The target is the toxin co-regulated pilus biosynthesis protein Q C-terminal domain-containing protein from Janthinobacterium sp. PC23-8.

Target sequence: MPVSFNLEEDARFETSLESLHKSQAVKVINTLQQIQQAAFLWDDFARNFKWQALSITGSDTYPGANALYGFQIVIDDIGTQMEVIGYTYNEQVIVCSIARPA

Starting nanobody, numbered sequentially: QVQLVESGGGLVQAGGSLRLSCAASGSIVSVYMSGWYRQAPGKQRELVAAILRSGSTFYADSVKGRFTISRDNAKNTVYLQMNSLKPGDTAVYYCNLFVASSRSGNTYWGQGTQVTVSS

In silico complex, binder last:
Amino acid sequence: MPVSFNLEEDARFETSLESLHKSQAVKVINTLQQIQQAAFLWDDFARNFKWQALSITGSDTYPGANALYGFQIVIDDIGTQMEVIGYTYNEQVIVCSIARPA
Amino acid sequence: QVQLVESGGGLVQAGGSLRLSCAASGSIVSVYMSGWYRQAPGKQRELVAAILRSGSTFYADSVKGRFTISRDNAKNTVYLQMNSLKPGDTAVYYCNLFVASSRSGNTYWGQGTQVTVSS
């Protein structure tokens, strides 16, 4: 199955977007949709975007998630990177928040 | 199941205005984010405008100050007011909804509406 995105129901992703500069938030939304449009297979997605497990467990932050993962995206013209944090559920990435890379 | 129907596209002279509508029907629980995207021939689909559940709005730099996204929750309809149109705005415009439900949501797309801006 190609990679696809959904959003965590709580407000953390919304709050993350609202904390960014408006142009950066647009880049986040557009980038997620473009990745989905490209229909990456999981191995290609993981390689191209470095989809990696985080040290934080999902049970501490998002009950029902086994583990949290992250991948990095560029959010502006000067190359600022942010980490998209999420977990897998029903063969989708459930996006939880956006944070500074570790 | 949610169905989206875009309307309001067409041919317009540069400098003109159009208002797009995206009417949602079906089993709508909660809309997390609504957006308008556009795709010109040979280009990637790009975000034009988004509006979050909170009411916060976001616009692509190329349309900021000219386009306005809004919604009417009672009618389950999202609008894009497009003013000061330029030939570079020519594209198929798609609406998109993210519907949240219990850690699992669905995304829905309309079939698109053509906007053509002539010089």

All structures and mutation effects below are inferred from computer predictions, not measured.

## Design 1

Problem: Is predicted binding preserved, improved, or reduced following A50M+F98V+S102V in the binder's CDR2 and CDR3?

Solution: Greatly reduced, so the starting nanobody remains the parent, the design on which mutations are made. No reliable binding pose emerges. F98V shrinks a side chain that rests on target L7 and may leave a gap, though either other mutation could contribute.

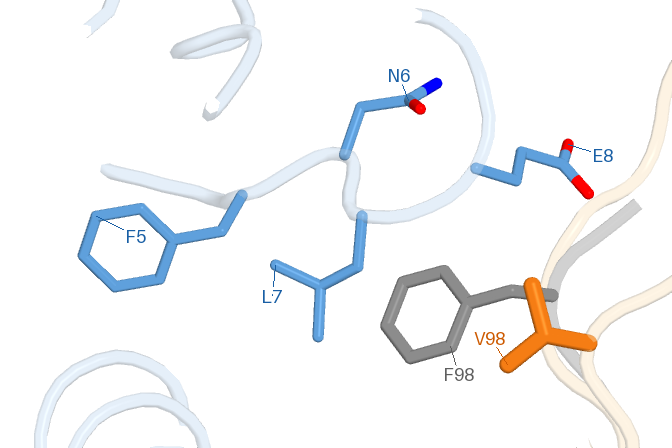
F98V beside target F5, N6, L7 and E8, with the old side chain gray, the new one orange and target residues blue. In every panel, a dashed line is a polar contact in that particular model; the text counts only contacts that most of the models share.

## Design 2

Problem: Compared with the parent, does S56H+R103H+S104T improve predicted binding?

Solution: No, it declines sharply, and the binder's placement becomes uncertain. In the parent, S56 hydrogen-bonds to target E18, while R103 forms a salt bridge with target E8 and a hydrogen bond with Y87. Histidine, shorter and mostly neutral, probably substitutes poorly for that arginine.

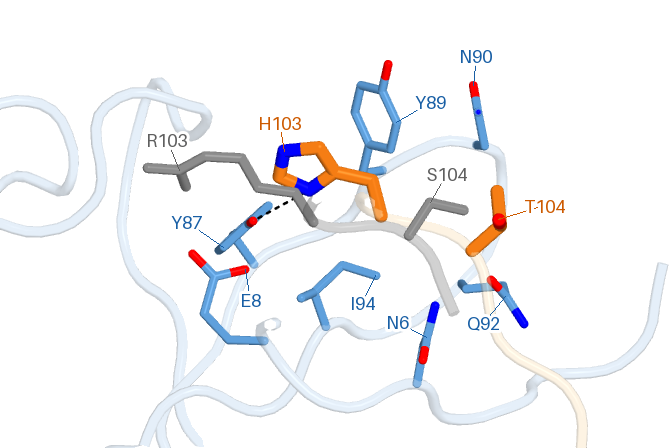
R103H+S104T near target E8, Y87 and Y89.

## Design 3

Problem: How is L52K+F98L+S101G expected to bind relative to the parent?

Solution: Far more weakly, with no dependable pose. L52K puts a charge where CDR2 meets target E14 and the nonpolar L17, and F98L removes the ring lying against target L7. Either could disrupt packing.

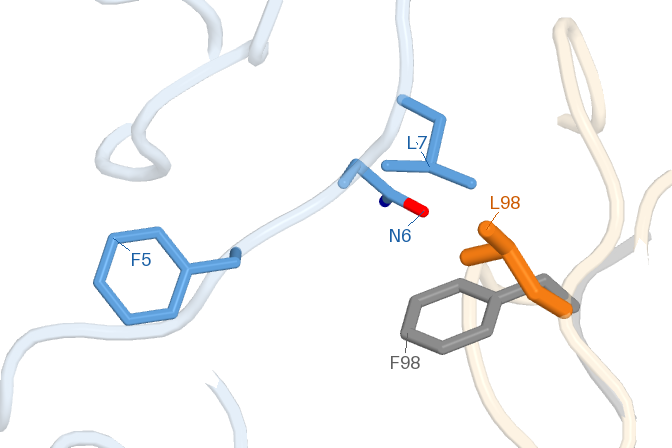
F98L laid onto the parent's pose, beside target F5, N6 and L7.

## Design 4

Problem: Does F98R+S102R+R103D, all in CDR3, preserve, improve, or reduce predicted binding?

Solution: It improves binding in the prediction, and this becomes the parent. Binder R102 takes over R103's bonds to target E8 and Y87, lies against Y89 and I94, and adds a backbone hydrogen bond to Q92. Binder D103 hydrogen-bonds to target Y89, while position 98 trades packing on target L7 for a hydrogen bond to Q33. Arginine seems well placed at 102, using both its charged tip and its long stem, but the gain belongs to the mutations jointly.

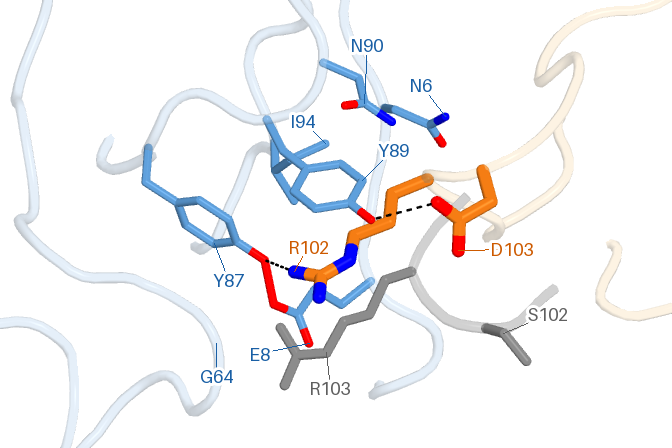
S102R+R103D near target E8, Y87, Y89 and I94, with the old binder laid onto the new pose.

## Design 5

Problem: Does S54N, in CDR2, improve on the parent's predicted binding?

Solution: No, it declines. Asparagine keeps serine's hydrogen bond to target E18, so the local contact does not explain the drop. Farther away, binder D103 and N106 lose hydrogen bonds to target Y89 and Q92.

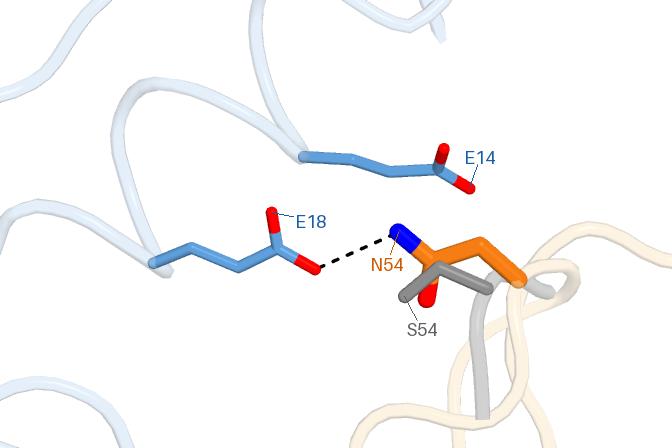
S54N beside target E14 and E18.

## Design 6

Problem: How does modelled binding of R53V+S54Y+R102V compare with the parent's?

Solution: It is much weaker, and no trustworthy pose is found. Valines cannot replace the salt bridges from binder R53 to target E14 and from binder R102 to target E8. The bulky tyrosine may also fit poorly beside target E18.

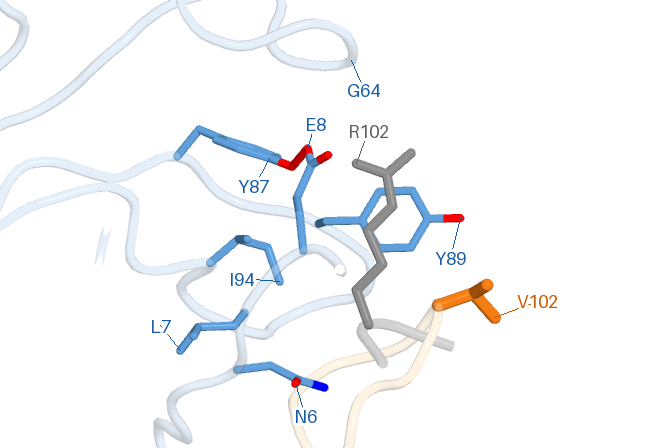
R102V laid onto the parent's pose, near target E8, Y87, Y89 and I94.

## Design 7

Problem: Is predicted binding preserved, improved, or reduced following F58P+V99L?

Solution: Greatly reduced. Binder F58 lies against K22 and A25 on a target helix; proline meets K22 and V26 instead, and nearby binder S56 loses its hold on target E18. Position 99 makes only glancing contact either way. Losing the aromatic ring or constraining the CDR2 backbone may be responsible.

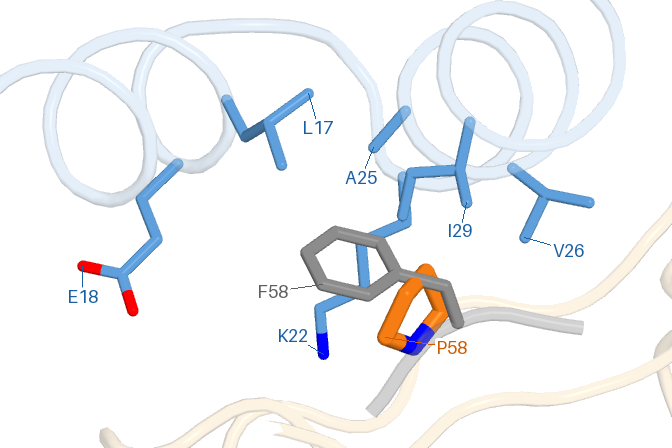
F58P beside target E18, K22, A25 and V26.

## Design 8

Problem: Compared with the parent, does S54R+S56K improve predicted binding?

Solution: No, it declines. Both CDR2 serines lose their hydrogen bonds to target E18, and neither replacement forms a salt bridge. Binder R54 only grazes target E14, while binder K56 rests on E18 but approaches the target's positive K22. An acidic patch need not reward added positive charge.

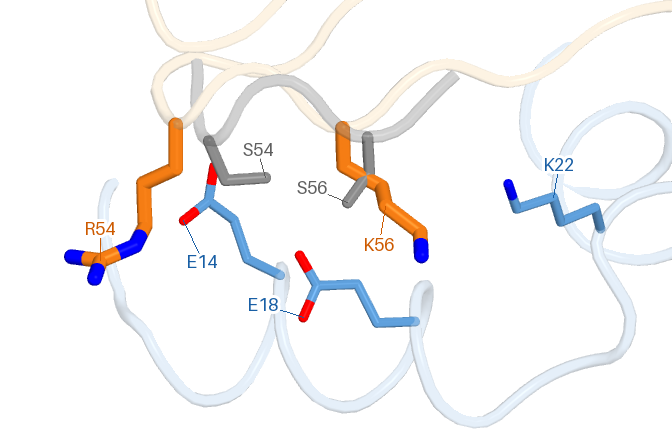
S54R+S56K near target E14, E18 and K22.

## Design 9

Problem: How is S56P+F58V+Y59F, in CDR2, expected to bind relative to the parent?

Solution: More weakly. Proline still touches target E18 but has no hydroxyl to bond with it. Valine meets target V26 instead of K22 and A25, and position 59 stays peripheral. Binder R53 also loses its salt bridge to target E14, which may add to the cost.

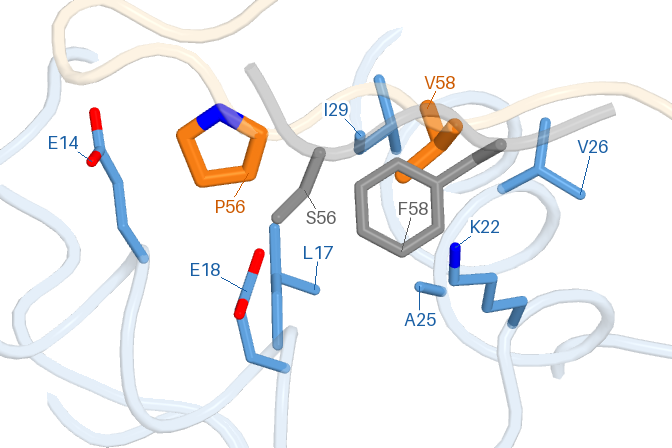
S56P+F58V near target E18, K22, A25 and V26.

## Design 10

Problem: Is predicted binding preserved, improved, or reduced following S104G+N106R in CDR3?

Solution: Greatly reduced. Binder N106 sits against target N6 and hydrogen-bonds to Q92, whereas arginine finds no lasting partner. Binder S101's backbone bond to target N6 also disappears. Glycine may additionally loosen the loop.

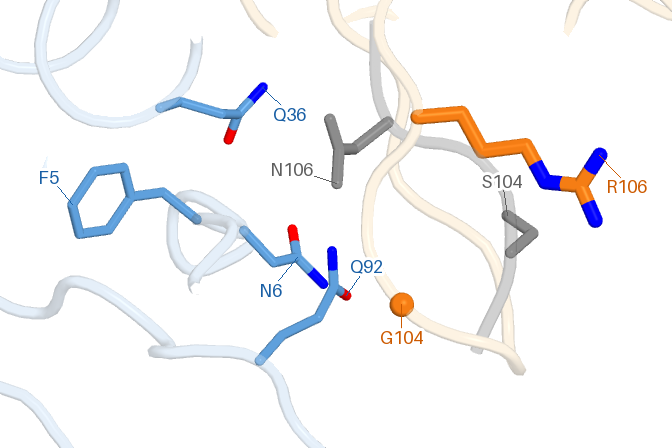
S104G+N106R near target F5, N6, Q36 and Q92.

## Design 11

Problem: Does R102I+T107G improve on the parent's predicted binding?

Solution: No, it falls steeply. Isoleucine retains contact with target Y89 but loses those with E8, Y87, Q92 and I94, suggesting that nonpolar bulk is insufficient here. Binder T107 only brushes target Q36, though glycine there could affect the loop's shape.

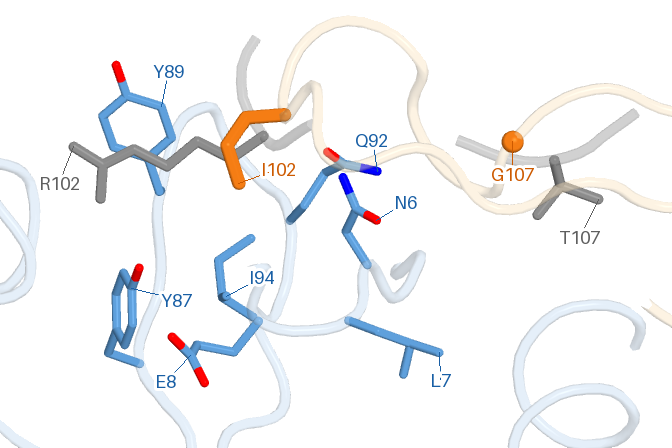
R102I+T107G with target E8, Y87, Y89 and I94.

## Design 12

Problem: How does modelled binding of Y32W+R102S+D103L compare with the parent's?

Solution: It is far weaker, with no convincing pose. The mutations remove the CDR3 groups that bond to target E8, Y87 and Y89. They also enlarge a CDR1 ring already nestled against target L7, F13 and E14, possibly crowding it.

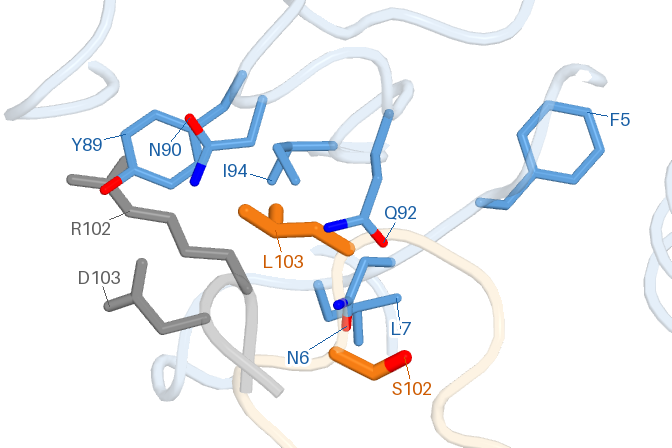
R102S+D103L laid onto the parent's pose, near target Y89, Q92 and I94.

## Design 13

Problem: Is predicted binding preserved, improved, or reduced following Y59V+N106L?

Solution: Reduced. Position 59 skims target V26 before and after. Leucine at 106 resembles asparagine in size but loses its contacts with target N6 and Q92, suggesting that the polar amide matters.

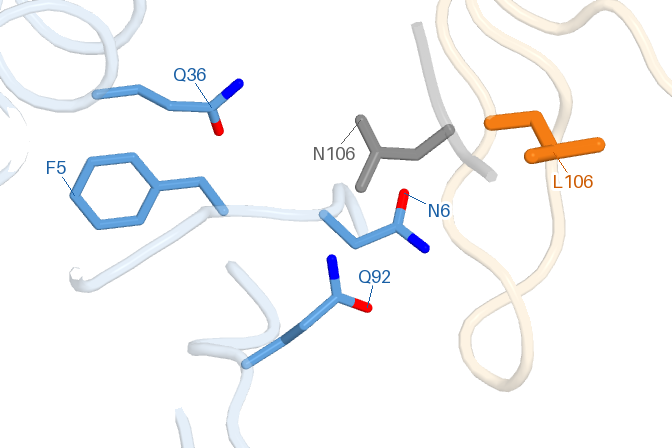
N106L near target F5, N6, Q36 and Q92.

## Design 14

Problem: Compared with the parent, does R102S alone improve predicted binding?

Solution: No, it declines sharply. Serine merely brushes target N90 and Q92, giving up the network with E8, Y87, Y89 and I94. This single mutation isolates the arginine's importance. The starting nanobody also has S102, but its R103 supplies the salt bridge to target E8, which D103 cannot.

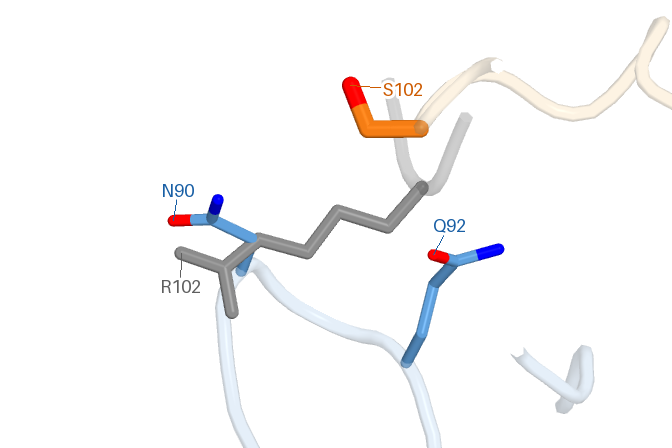
R102S near target N90 and Q92, with the old binder laid onto the new pose.

## Design 15

Problem: How is M33I+Y59F expected to bind relative to the parent?

Solution: More tightly, and it becomes the parent. In CDR1, I33 keeps methionine's contact with target I29 and also reaches L7, while F59 in CDR2 only skims target S23 and V26. Binder R98 gains contact with target L7 too. Better nonpolar packing is a plausible cause, although neither mutation is tested alone.

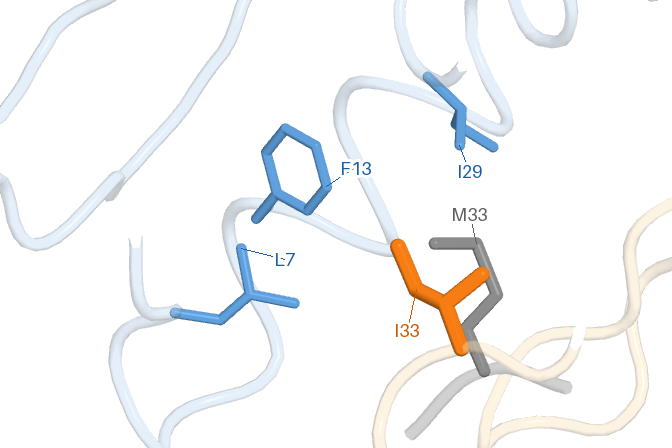
M33I beside target L7, F13 and I29.

## Design 16

Problem: Is predicted binding preserved, improved, or reduced following Y32I in CDR1?

Solution: Improved, making this the new parent. Tyrosine touches target L7 and E9; isoleucine touches L7 and E14. Binder S30 gains a hydrogen bond to target E9, and framework Q44 meets target Q34. The smaller, branched side chain may let the binder settle more snugly.

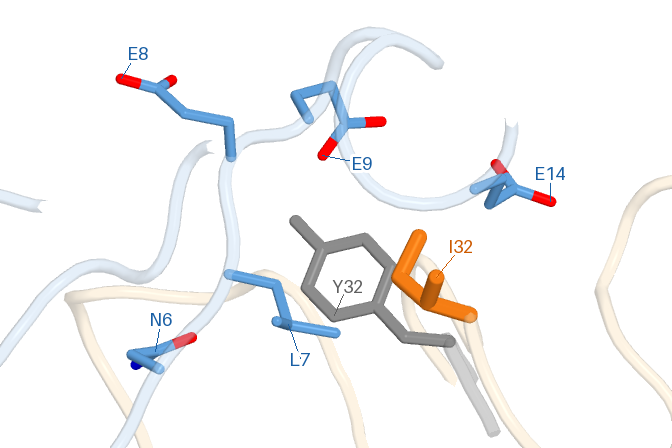
Y32I beside target L7, E9 and E14.

## Design 17

Problem: Does S54H improve on the parent's predicted binding?

Solution: No, it is about on a par, so the parent stays. Histidine lies against target E14 and E18 and hydrogen-bonds to both. However, binder L52 loses contact with E18 and binder R53 loses a backbone bond to E14, perhaps cancelling the gain.

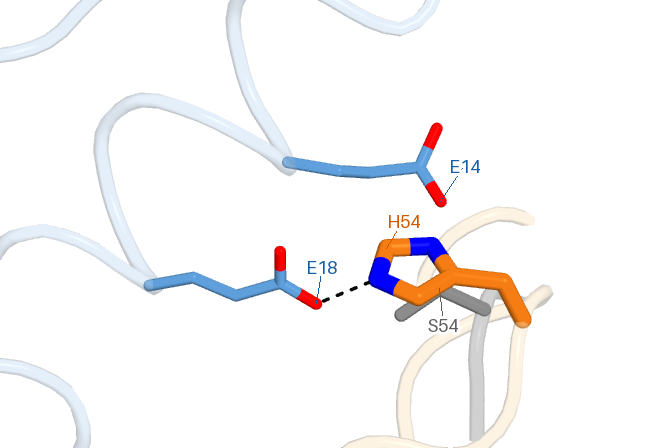
S54H beside target E14 and E18.

## Design 18

Problem: How does modelled binding of R98K+A100V+N106L, in CDR3, compare with the parent's?

Solution: It is much weaker. Lysine keeps R98's hydrogen bond to target Q33 but loses F5, L7 and Q36. Leucine forfeits N106's hydrogen bonds to target S4, Q36, Q92 and the F5 backbone. Valine adds contact with target E9, but binder R102 loses its salt bridge to E8. The lost polar bonds probably outweigh the extra packing.

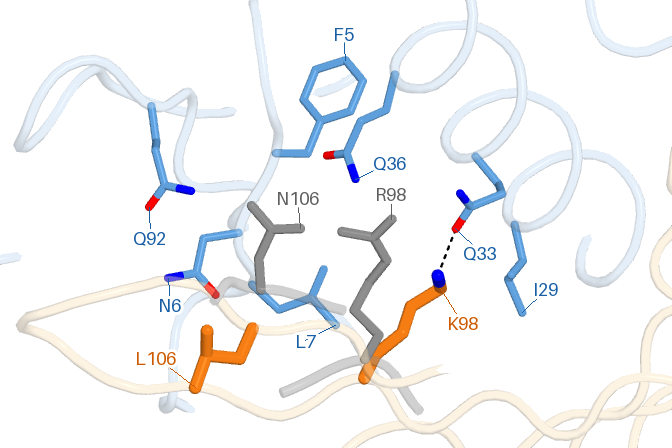
R98K+N106L near target F5, Q33, Q36 and Q92.

## What the predictions favor

Design 16 is the best overall. It carries Y32I+M33I+Y59F+F98R+S102R+R103D and is predicted to bind far better than the starting nanobody.

Final sequence: QVQLVESGGGLVQAGGSLRLSCAASGSIVSVIISGWYRQAPGKQRELVAAILRSGSTFFADSVKGRFTISRDNAKNTVYLQMNSLKPGDTAVYYCNLRVASRDSGNTYWGQGTQVTVSS

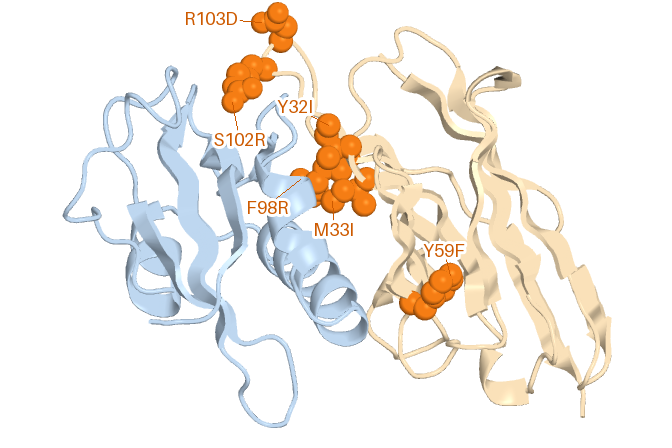
The final complex, with the target pale blue, the binder pale orange and side chains that differ from the start as orange spheres.

In CDR3, the predictions most clearly favor arginine at 102, which bonds to target E8 and Y87 while lying against Y89 and I94. They also favor R98 and N106, whose side chains can make several hydrogen bonds around target F5, Q33, Q36 and Q92, though that evidence comes from combined mutations.

In CDR1, they favor branched nonpolar residues at 32 and 33, covering target L7 and I29. In CDR2, the favored arrangement pairs R53 with target E14, serines at 54 and 56 with target E18, and nonpolar L52 and F58 with the target's helical surface. Histidine is tolerated at 54, while asparagine fares worse. Framework Y37, L47 and W109 add contacts along the target helix spanning V26 to Q33, but go untested.

The predictions argue against shortening R102 and, less directly, against replacing N106's amide, removing F58's ring, or putting prolines or extra positive charges into CDR2. Charge appears to help against this target only where it can reach a suitable partner.